# A nanobody at the helix and strand of a GIY-YIG protein

The site on this bacterial GIY-YIG domain-containing protein posed a mixed chemical problem. A helix and a neighboring strand presented leucines and isoleucines among charged side chains, so a binder had to cover nonpolar surface while accommodating groups that prefer water.

Target sequence: MKSKKTAANKSWVVYLLRCNDNSIYTGCTNDIEKRLIAHSKGTASKYTRAKRPVKLLKISRHMNRKEAMRLEIEIKKMPKEKKIVALG

Starting nanobody: QVQLQESGGGLVQAGGSLRLSCAASGRAFGFWDIGWFRQAPGKEREFVAAIDSNGGSTKYVDSVKGRFTISRDNSKNTVYLEMNSLKPEDTAVYYCGAGPGLDTAPTSSSQVRYWGQGTQVTVSS

Co-folded model of the target and the binder:
């Protein structure tokens, strides 16, 4: 069982937020709690700041940074209705 | 990180009531959906009820609809499960869990990121 200090090569996740206009924001991070706090404060992204409140919809399995960034890009290109399923 | 502590379990006669509490500490509690799950001896942990982070959406497994009520008090960082009309088949260890999307179908224990340690509920006939 992995500790909270996940091995450095698998500490990243991709996540989805539903914004107040029902759009979906895609991001990646190695510290989901810190990132969610930043979104609630409006300091994480201009997009989500303008569309608060946001709701966390899904978080991916853990992966390395390169995998997370690639998956984030792939999901951003998808139609809204496919994003939740694609994240796993 | 979020730490969860269940309380309120115990022994009750069939037809009776219990109120479970799930107290949370830690950061970002307001972003997590909270769910109750239960595990009877020899069975897998199963979904019971969930409430979204804002308190506006709830979901129940069919076998508890009309009998159990989930609620949330964000000023106390606590989620409650009011269990009425209890039946022997409700006997289980009840766990609260925090995770994303617990109020949307399908709900499974794999969606949970943080678990409590559990509280025993025993319903005697």
């Amino acid at each position: 069982m992995k500790s909270k200090k996940t091995a450095a090569n698998k500490s990243w996740v991709v996540y989805l937020l539903r914004c107040n206009d029902n759009s979906i924001y895609t991001g990646c991070t190695n510290d989901i709690e810190k990132r969610l706090i930043a979104h609630s404060k409006g300091t994480a992204s201009k997009y989500t700041r303008a569309k608060r409140p946001v709701k966390l919809l899904k978080i991916s399995r853990h992966m390395n940074r390169k995998e997370a960034m690639r998956l984030e890009i792939e999901i951003k290109k998808m139609p809204k209705e496919k994003k939740i399923v694609a994240l796993g | 990180q979020v730490q969860l502590q269940e309380s309120g379990g115990g022994l009750v006669q069939a037809g009776g009531s219990l109120r479970l509490s799930c107290a949370a500490s830690g950061r970002a509690f307001g972003f997590w959906d909270i769910g109750w799950f239960r595990q009877a001896p020899g069975k897998e942990r199963e979904f019971v009820a969930a409430i979204d982070s804002n308190g506006g959406s709830t979901k129940y497994v069919d076998s508890v609809k009309g009998r159990f009520t989930i609620s949330r008090d964000n000023s106390k960082n606590t989620v409650y499960l009011e269990m009425n009309s209890l039946k022997p088949e409700d006997t289980a260890v009840y766990y609260c869990g925090a995770g994303p999307g617990l109020d949307t179908a399908p709900t499974s224990s794999s969606q949970v990121r943080y678990w409590g340690q559990g509280t025993q509920v025993t319903v005697s006939s």

Every structure here was generated by a model, and every effect on binding was predicted from those structures rather than measured. Numbering runs sequentially along each chain, without an antibody numbering scheme. Each design was made from the best design so far and compared with it.

## CDR1 between helix and strand

The first design combined F31→Y and D33→Q in the binder's CDR1, and modeling suggested much looser binding. F31 had rested on target L36, S40 and V54, while D33 formed a salt bridge with target K55. The variant found no reliable pose. Either the added hydroxyl or the lost charge could have been responsible.

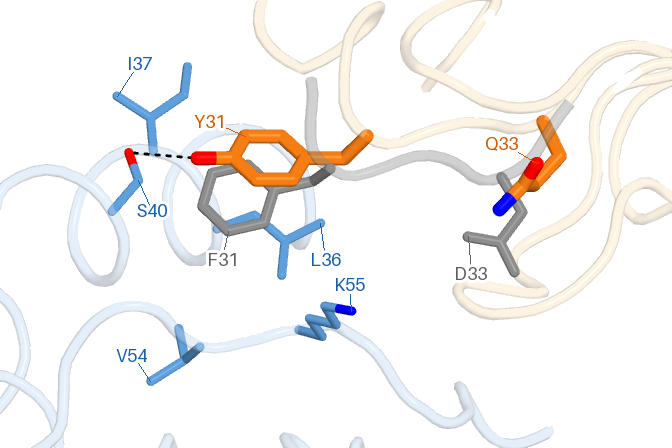
F31→Y and D33→Q near target L36, S40, V54 and K55, with old side chains gray, new ones orange and target residues blue. The close-ups each come from a single predicted structure, whose polar contacts are dashed; the text goes by what most predictions agree on, which may be fewer bonds.

With W32→Y, predicted affinity rose above that of the starting design. The CDR1 tryptophan had lain against target E33, L56 and I59. Tyrosine kept those contacts and added a hydrogen bond to E33, while binder F31 reached target I37. A ring with a hydroxyl seemed well suited to a spot where nonpolar surface met a carboxylate. Y32 was carried forward.

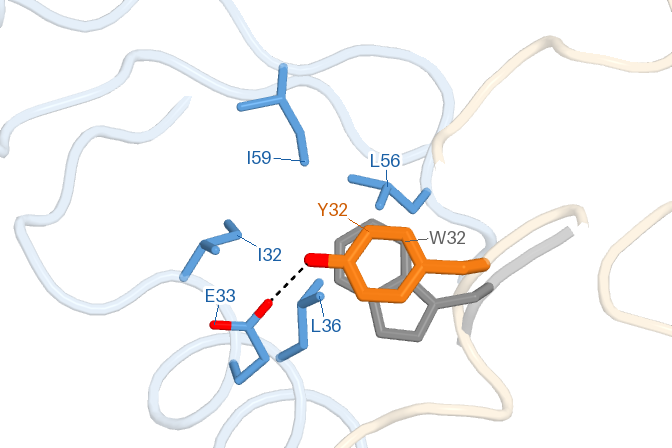
W32→Y among target E33, L36, L56 and I59.

Provided F31→M, D33→S and P100→T were all present, the binder's hold was expected to loosen greatly. Together they removed a ring from target L36, I37 and S40, the charge opposite K55, and a CDR3 proline from the strand at L56 to I59. No dependable pose emerged, and the loss could not be assigned to any one mutation.

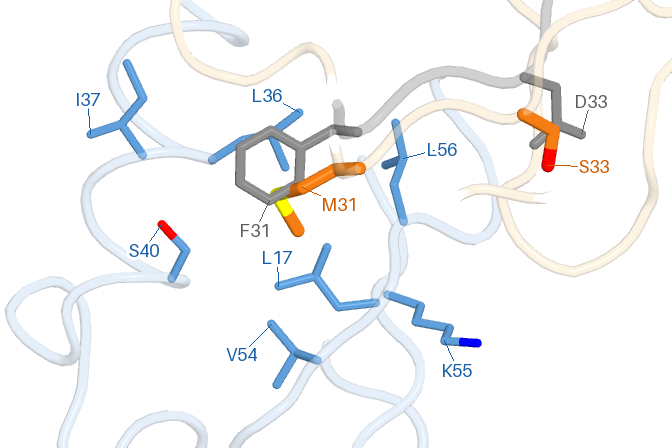
F31→M and D33→S near target L36, I37, S40 and K55.

## CDR3 and the edge of CDR1

R113→H was flagged as a possible large loss of affinity. This CDR3 arginine had leaned on target I59, and the model could not place the histidine variant with confidence. Histidine is shorter and mostly neutral, so reach or charge may have mattered, although the arginine's modest contact hardly explained so large an effect.

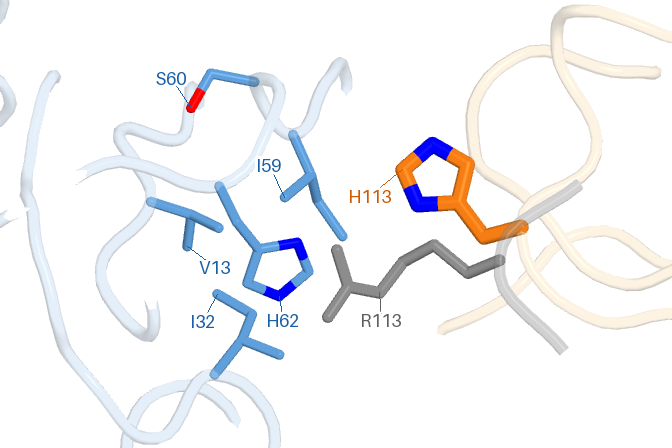
R113→H near target I59, S60 and H62.

For R27→Y, R113→Q and Y114→N together, the model pointed to far weaker binding. In that pose, binder R27 had paired with target D31, R113 had touched I59, and Y114 had both contacted and hydrogen-bonded to E33. The variant lacked two positive charges and the CDR3 ring beside E33, and its placement was uncertain. The individual effects could not be separated.

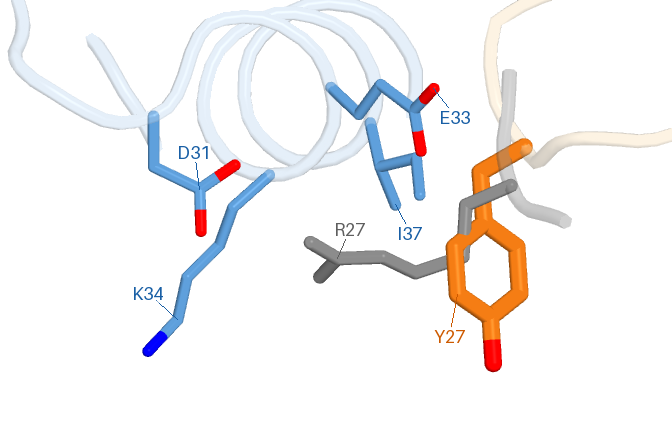
R27→Y near target D31, E33, K34 and I37.

The P100→F variant's predicted affinity sank far below that of the best design so far. The binder's proline had fitted along target L56, L57, K58 and I59, whereas phenylalanine gave no trustworthy pose. The larger ring may have crowded the strand, or CDR3 may have needed proline's restricted backbone.

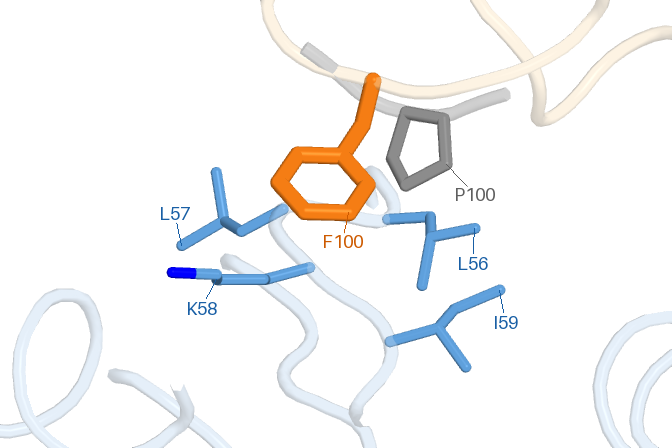
P100→F beside target L56, L57, K58 and I59.

## Positions along the target strand

With S53→N in CDR2, the hold on the target was predicted to tighten. Serine had only grazed target K55, but the longer asparagine hydrogen-bonded to it, plausibly giving the lysine a second partner alongside binder D33. Binder R113 also gained a salt bridge with target E33 in this model. N53 joined Y32 in the best design so far.

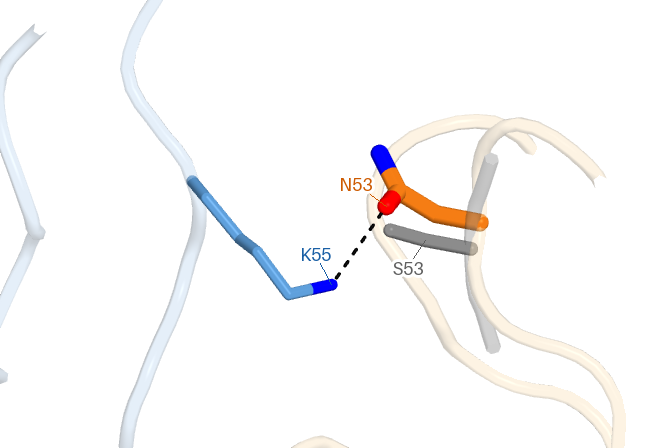
S53→N beside target K55.

P100→L drew a flag for a possible steep drop in affinity. Leucine offered a nonpolar replacement for proline's contacts with target L56 through I59, yet no convincing pose resulted. Taken with the phenylalanine design, this suggested that the position needed proline's compact shape or rigidity more than extra hydrophobic surface.

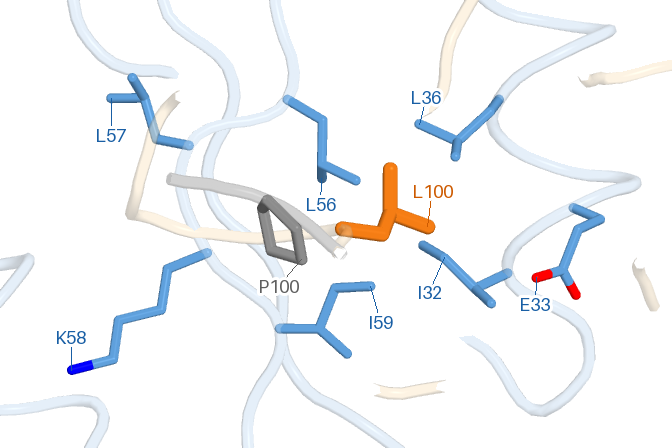
P100→L laid onto the earlier design's pose, beside target L56, L57, K58 and I59.

Modeling of the binder's D33→H indicated much looser binding. The salt bridge to target K55 depended on a negative charge that histidine could not supply, and the variant had no well-defined pose. Because this mutation stood alone, it implicated the aspartate more directly than the earlier combinations had.

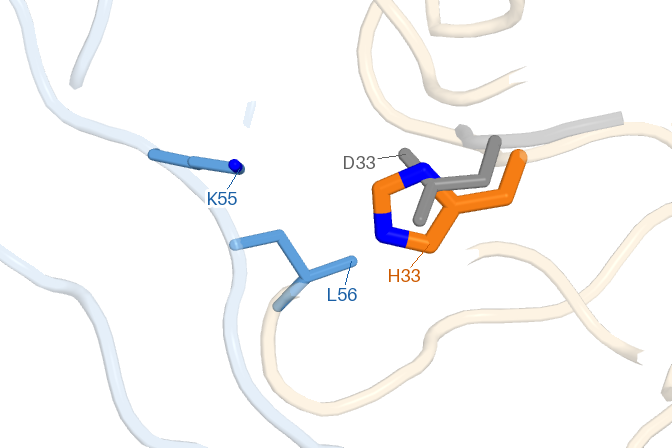
D33→H near target K55 and L56.

## The aromatic positions of CDR1

The Y32→N variant's affinity probably fell far below that of the best design so far, according to the model. Binder Y32 had hydrogen-bonded to target E33 while covering L56 and I59. Asparagine can also donate a hydrogen bond, but presumably lacked the length and ring surface to do both jobs. It yielded no credible pose.

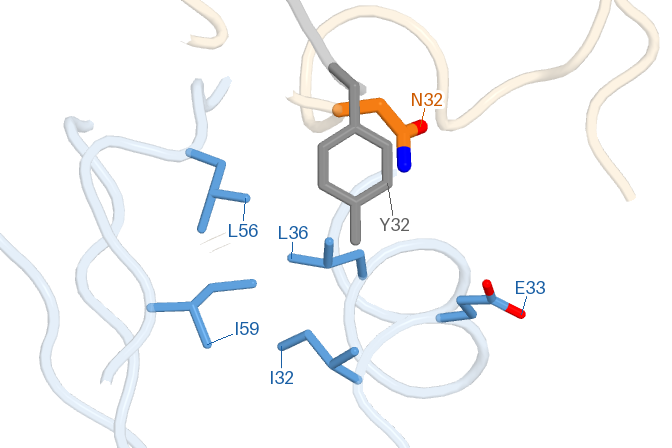
Y32→N among target E33, L36, L56 and I59.

With Y32→W, N53→S and A105→V in place, the predicted hold loosened sharply. Tryptophan still lay against target I32, E33, L56 and I59 but made no hydrogen bond to E33, and serine scarcely reached K55. Binder R113 also lost its contacts with E33 and I59. Position 105, in CDR3, made no stable contact either way. Undoing both earlier gains offered a likely explanation, though a contribution from valine could not be excluded.

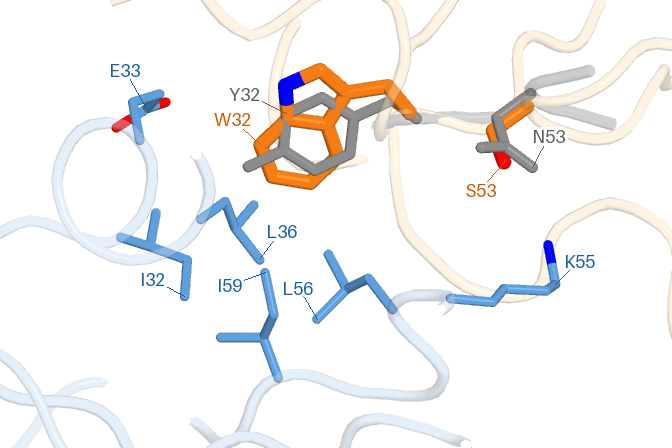
Y32→W and N53→S near target E33, K55, L56 and I59.

The pair F31→W and I34→V was flagged as a possible affinity gain. Binder F31 had touched target L36, I37 and S40. Tryptophan gave up I37 but spread across L36, H39, S40, V54 and L56, with hydrogen bonds to S40 and the L36 backbone. Its broad ring and NH group appeared to suit this partly polar patch between helix and strand. Position 34 had no persistent target contact, but neither mutation was tested alone, so both were kept without separate credit.

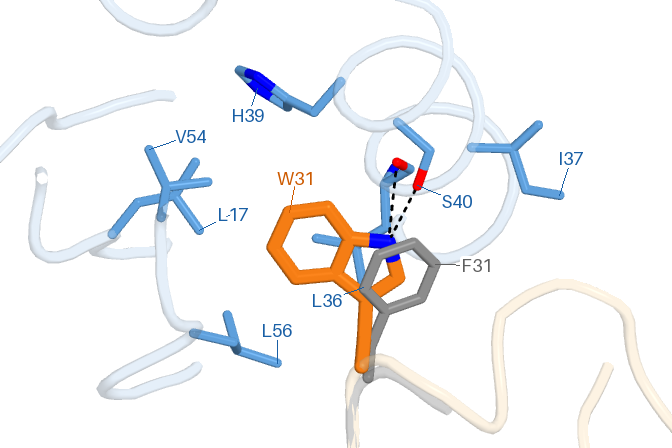
F31→W among target L36, H39, S40, V54 and L56.

## Across CDR1 and its neighboring loops

The modeled complex suggested that G26→Y loosened binding. The CDR1 glycine had made no lasting contact, whereas tyrosine settled against target E33. Binder A28 gained target L36 and W31 gained L17, but P100 lost I59 and Y114 no longer rested against E33. The new CDR1 contacts may have come at the expense of those in CDR3.

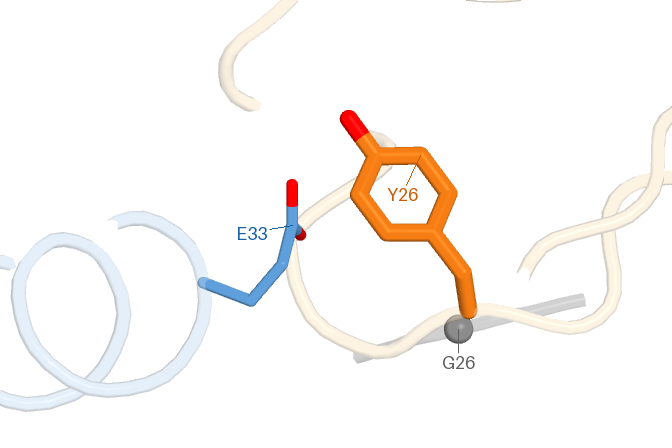
G26→Y beside target E33.

The N54→S variant's computed affinity stayed about level with the best design so far. Neither side chain at this CDR2 position engaged the target consistently, which fitted an exchange of small polar residues outside the interface. N54 was retained.

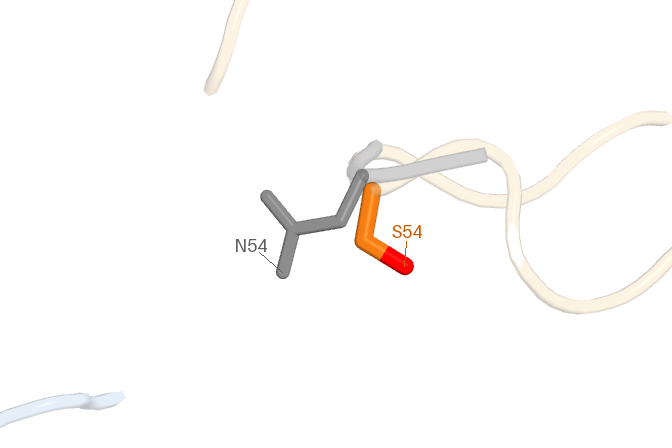
N54→S, with no target residue close enough to be drawn.

Provided the binder carried Y32→S, its hold was expected to weaken greatly. Serine kept a hydroxyl but lost the ring that had covered target L56 and I59 and carried that hydroxyl out to E33. The model found no secure placement. As with asparagine, a small polar group seemed insufficient here.

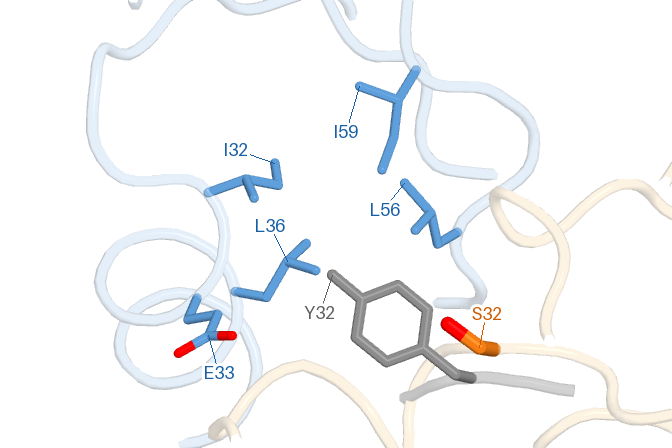
Y32→S among target E33, L36, L56 and I59.

The flag on the binder's D33→Y was a possible large affinity loss. Tyrosine made only a glancing contact with target K55 in place of the salt bridge. The hydrogen bonds from binder N53 to K55 and from Y114 to target E33 also disappeared, as did P100's contact with L57. New contacts from binder A28 to L36, and W31 to L17 and K55, apparently did not compensate. Every design lacking D33 had fared poorly, consistent with a need for its charge.

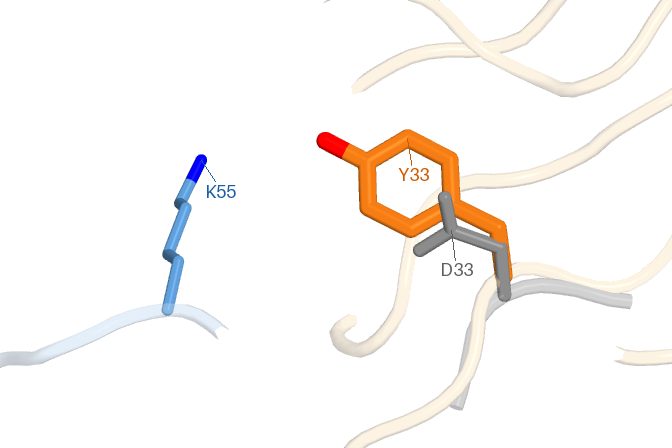
D33→Y beside target K55.

For G26→Y, R27→I and T107→D together, the modeled complex suggested tighter binding. Binder R27 had rested on target I37, close to the like charge of K41. Isoleucine removed that potential repulsion and lay against target E33. Y26 only brushed E33, and position 107, in CDR3, had no stable contact before or after. Binder A28 exchanged its packing against E33 for a backbone hydrogen bond to it and reached L36, while W31 gained L17 and P100 lost I59. Since G26→Y alone had been unfavorable, the gain probably depended on one or both accompanying mutations. All three were kept.

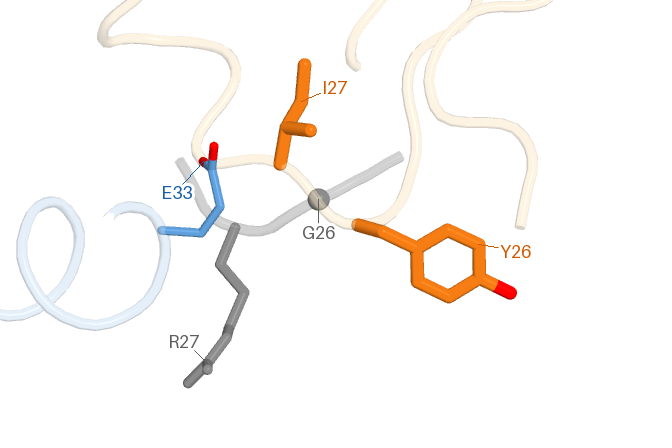
R27→I and G26→Y beside target E33, with the old binder laid onto the new pose.

## The interface as a whole

That design was the best overall, with a confidently modeled interface and predicted binding far stronger than at the start. It carried G26→Y, R27→I, F31→W, W32→Y, I34→V, S53→N and T107→D.

Final nanobody: QVQLQESGGGLVQAGGSLRLSCAASYIAFGWYDVGWFRQAPGKEREFVAAIDNNGGSTKYVDSVKGRFTISRDNSKNTVYLEMNSLKPEDTAVYYCGAGPGLDTAPDSSSQVRYWGQGTQVTVSS

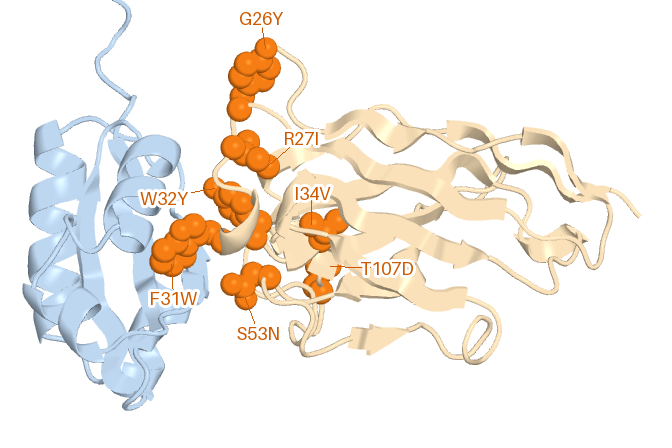
The final complex, with the target pale blue, the binder pale orange and side chains that differ from the start shown as orange spheres.

The predictions favored an interface carried by binder positions 31 to 33, with large rings that also made hydrogen bonds. Tryptophan at 31, introduced together with V34, covered target L17, L36, H39, V54 and L56 and bonded to S40 and the L36 backbone. Tyrosine at 32 covered L36, L56 and I59 while bonding to E33. Target K55 was best served by a carboxylate at binder position 33 and an amide at 53.

Around this core, the models favored proline at 100 against the target strand and arginine at 113 against I59. Binder Y114 and the A28 backbone supplied further hydrogen bonds to target E33. Uncharged isoleucine at 27 suited the final design, though its effect was never isolated.

The predictions argued against small polar residues at binder position 32, losing the charge at 33, bulkier side chains at 100, histidine at 113, and tyrosine at 26 on its own. Added contact alone did not ensure better predicted binding, particularly when the hydrogen bonds and salt bridge to target E33 and K55 were given up.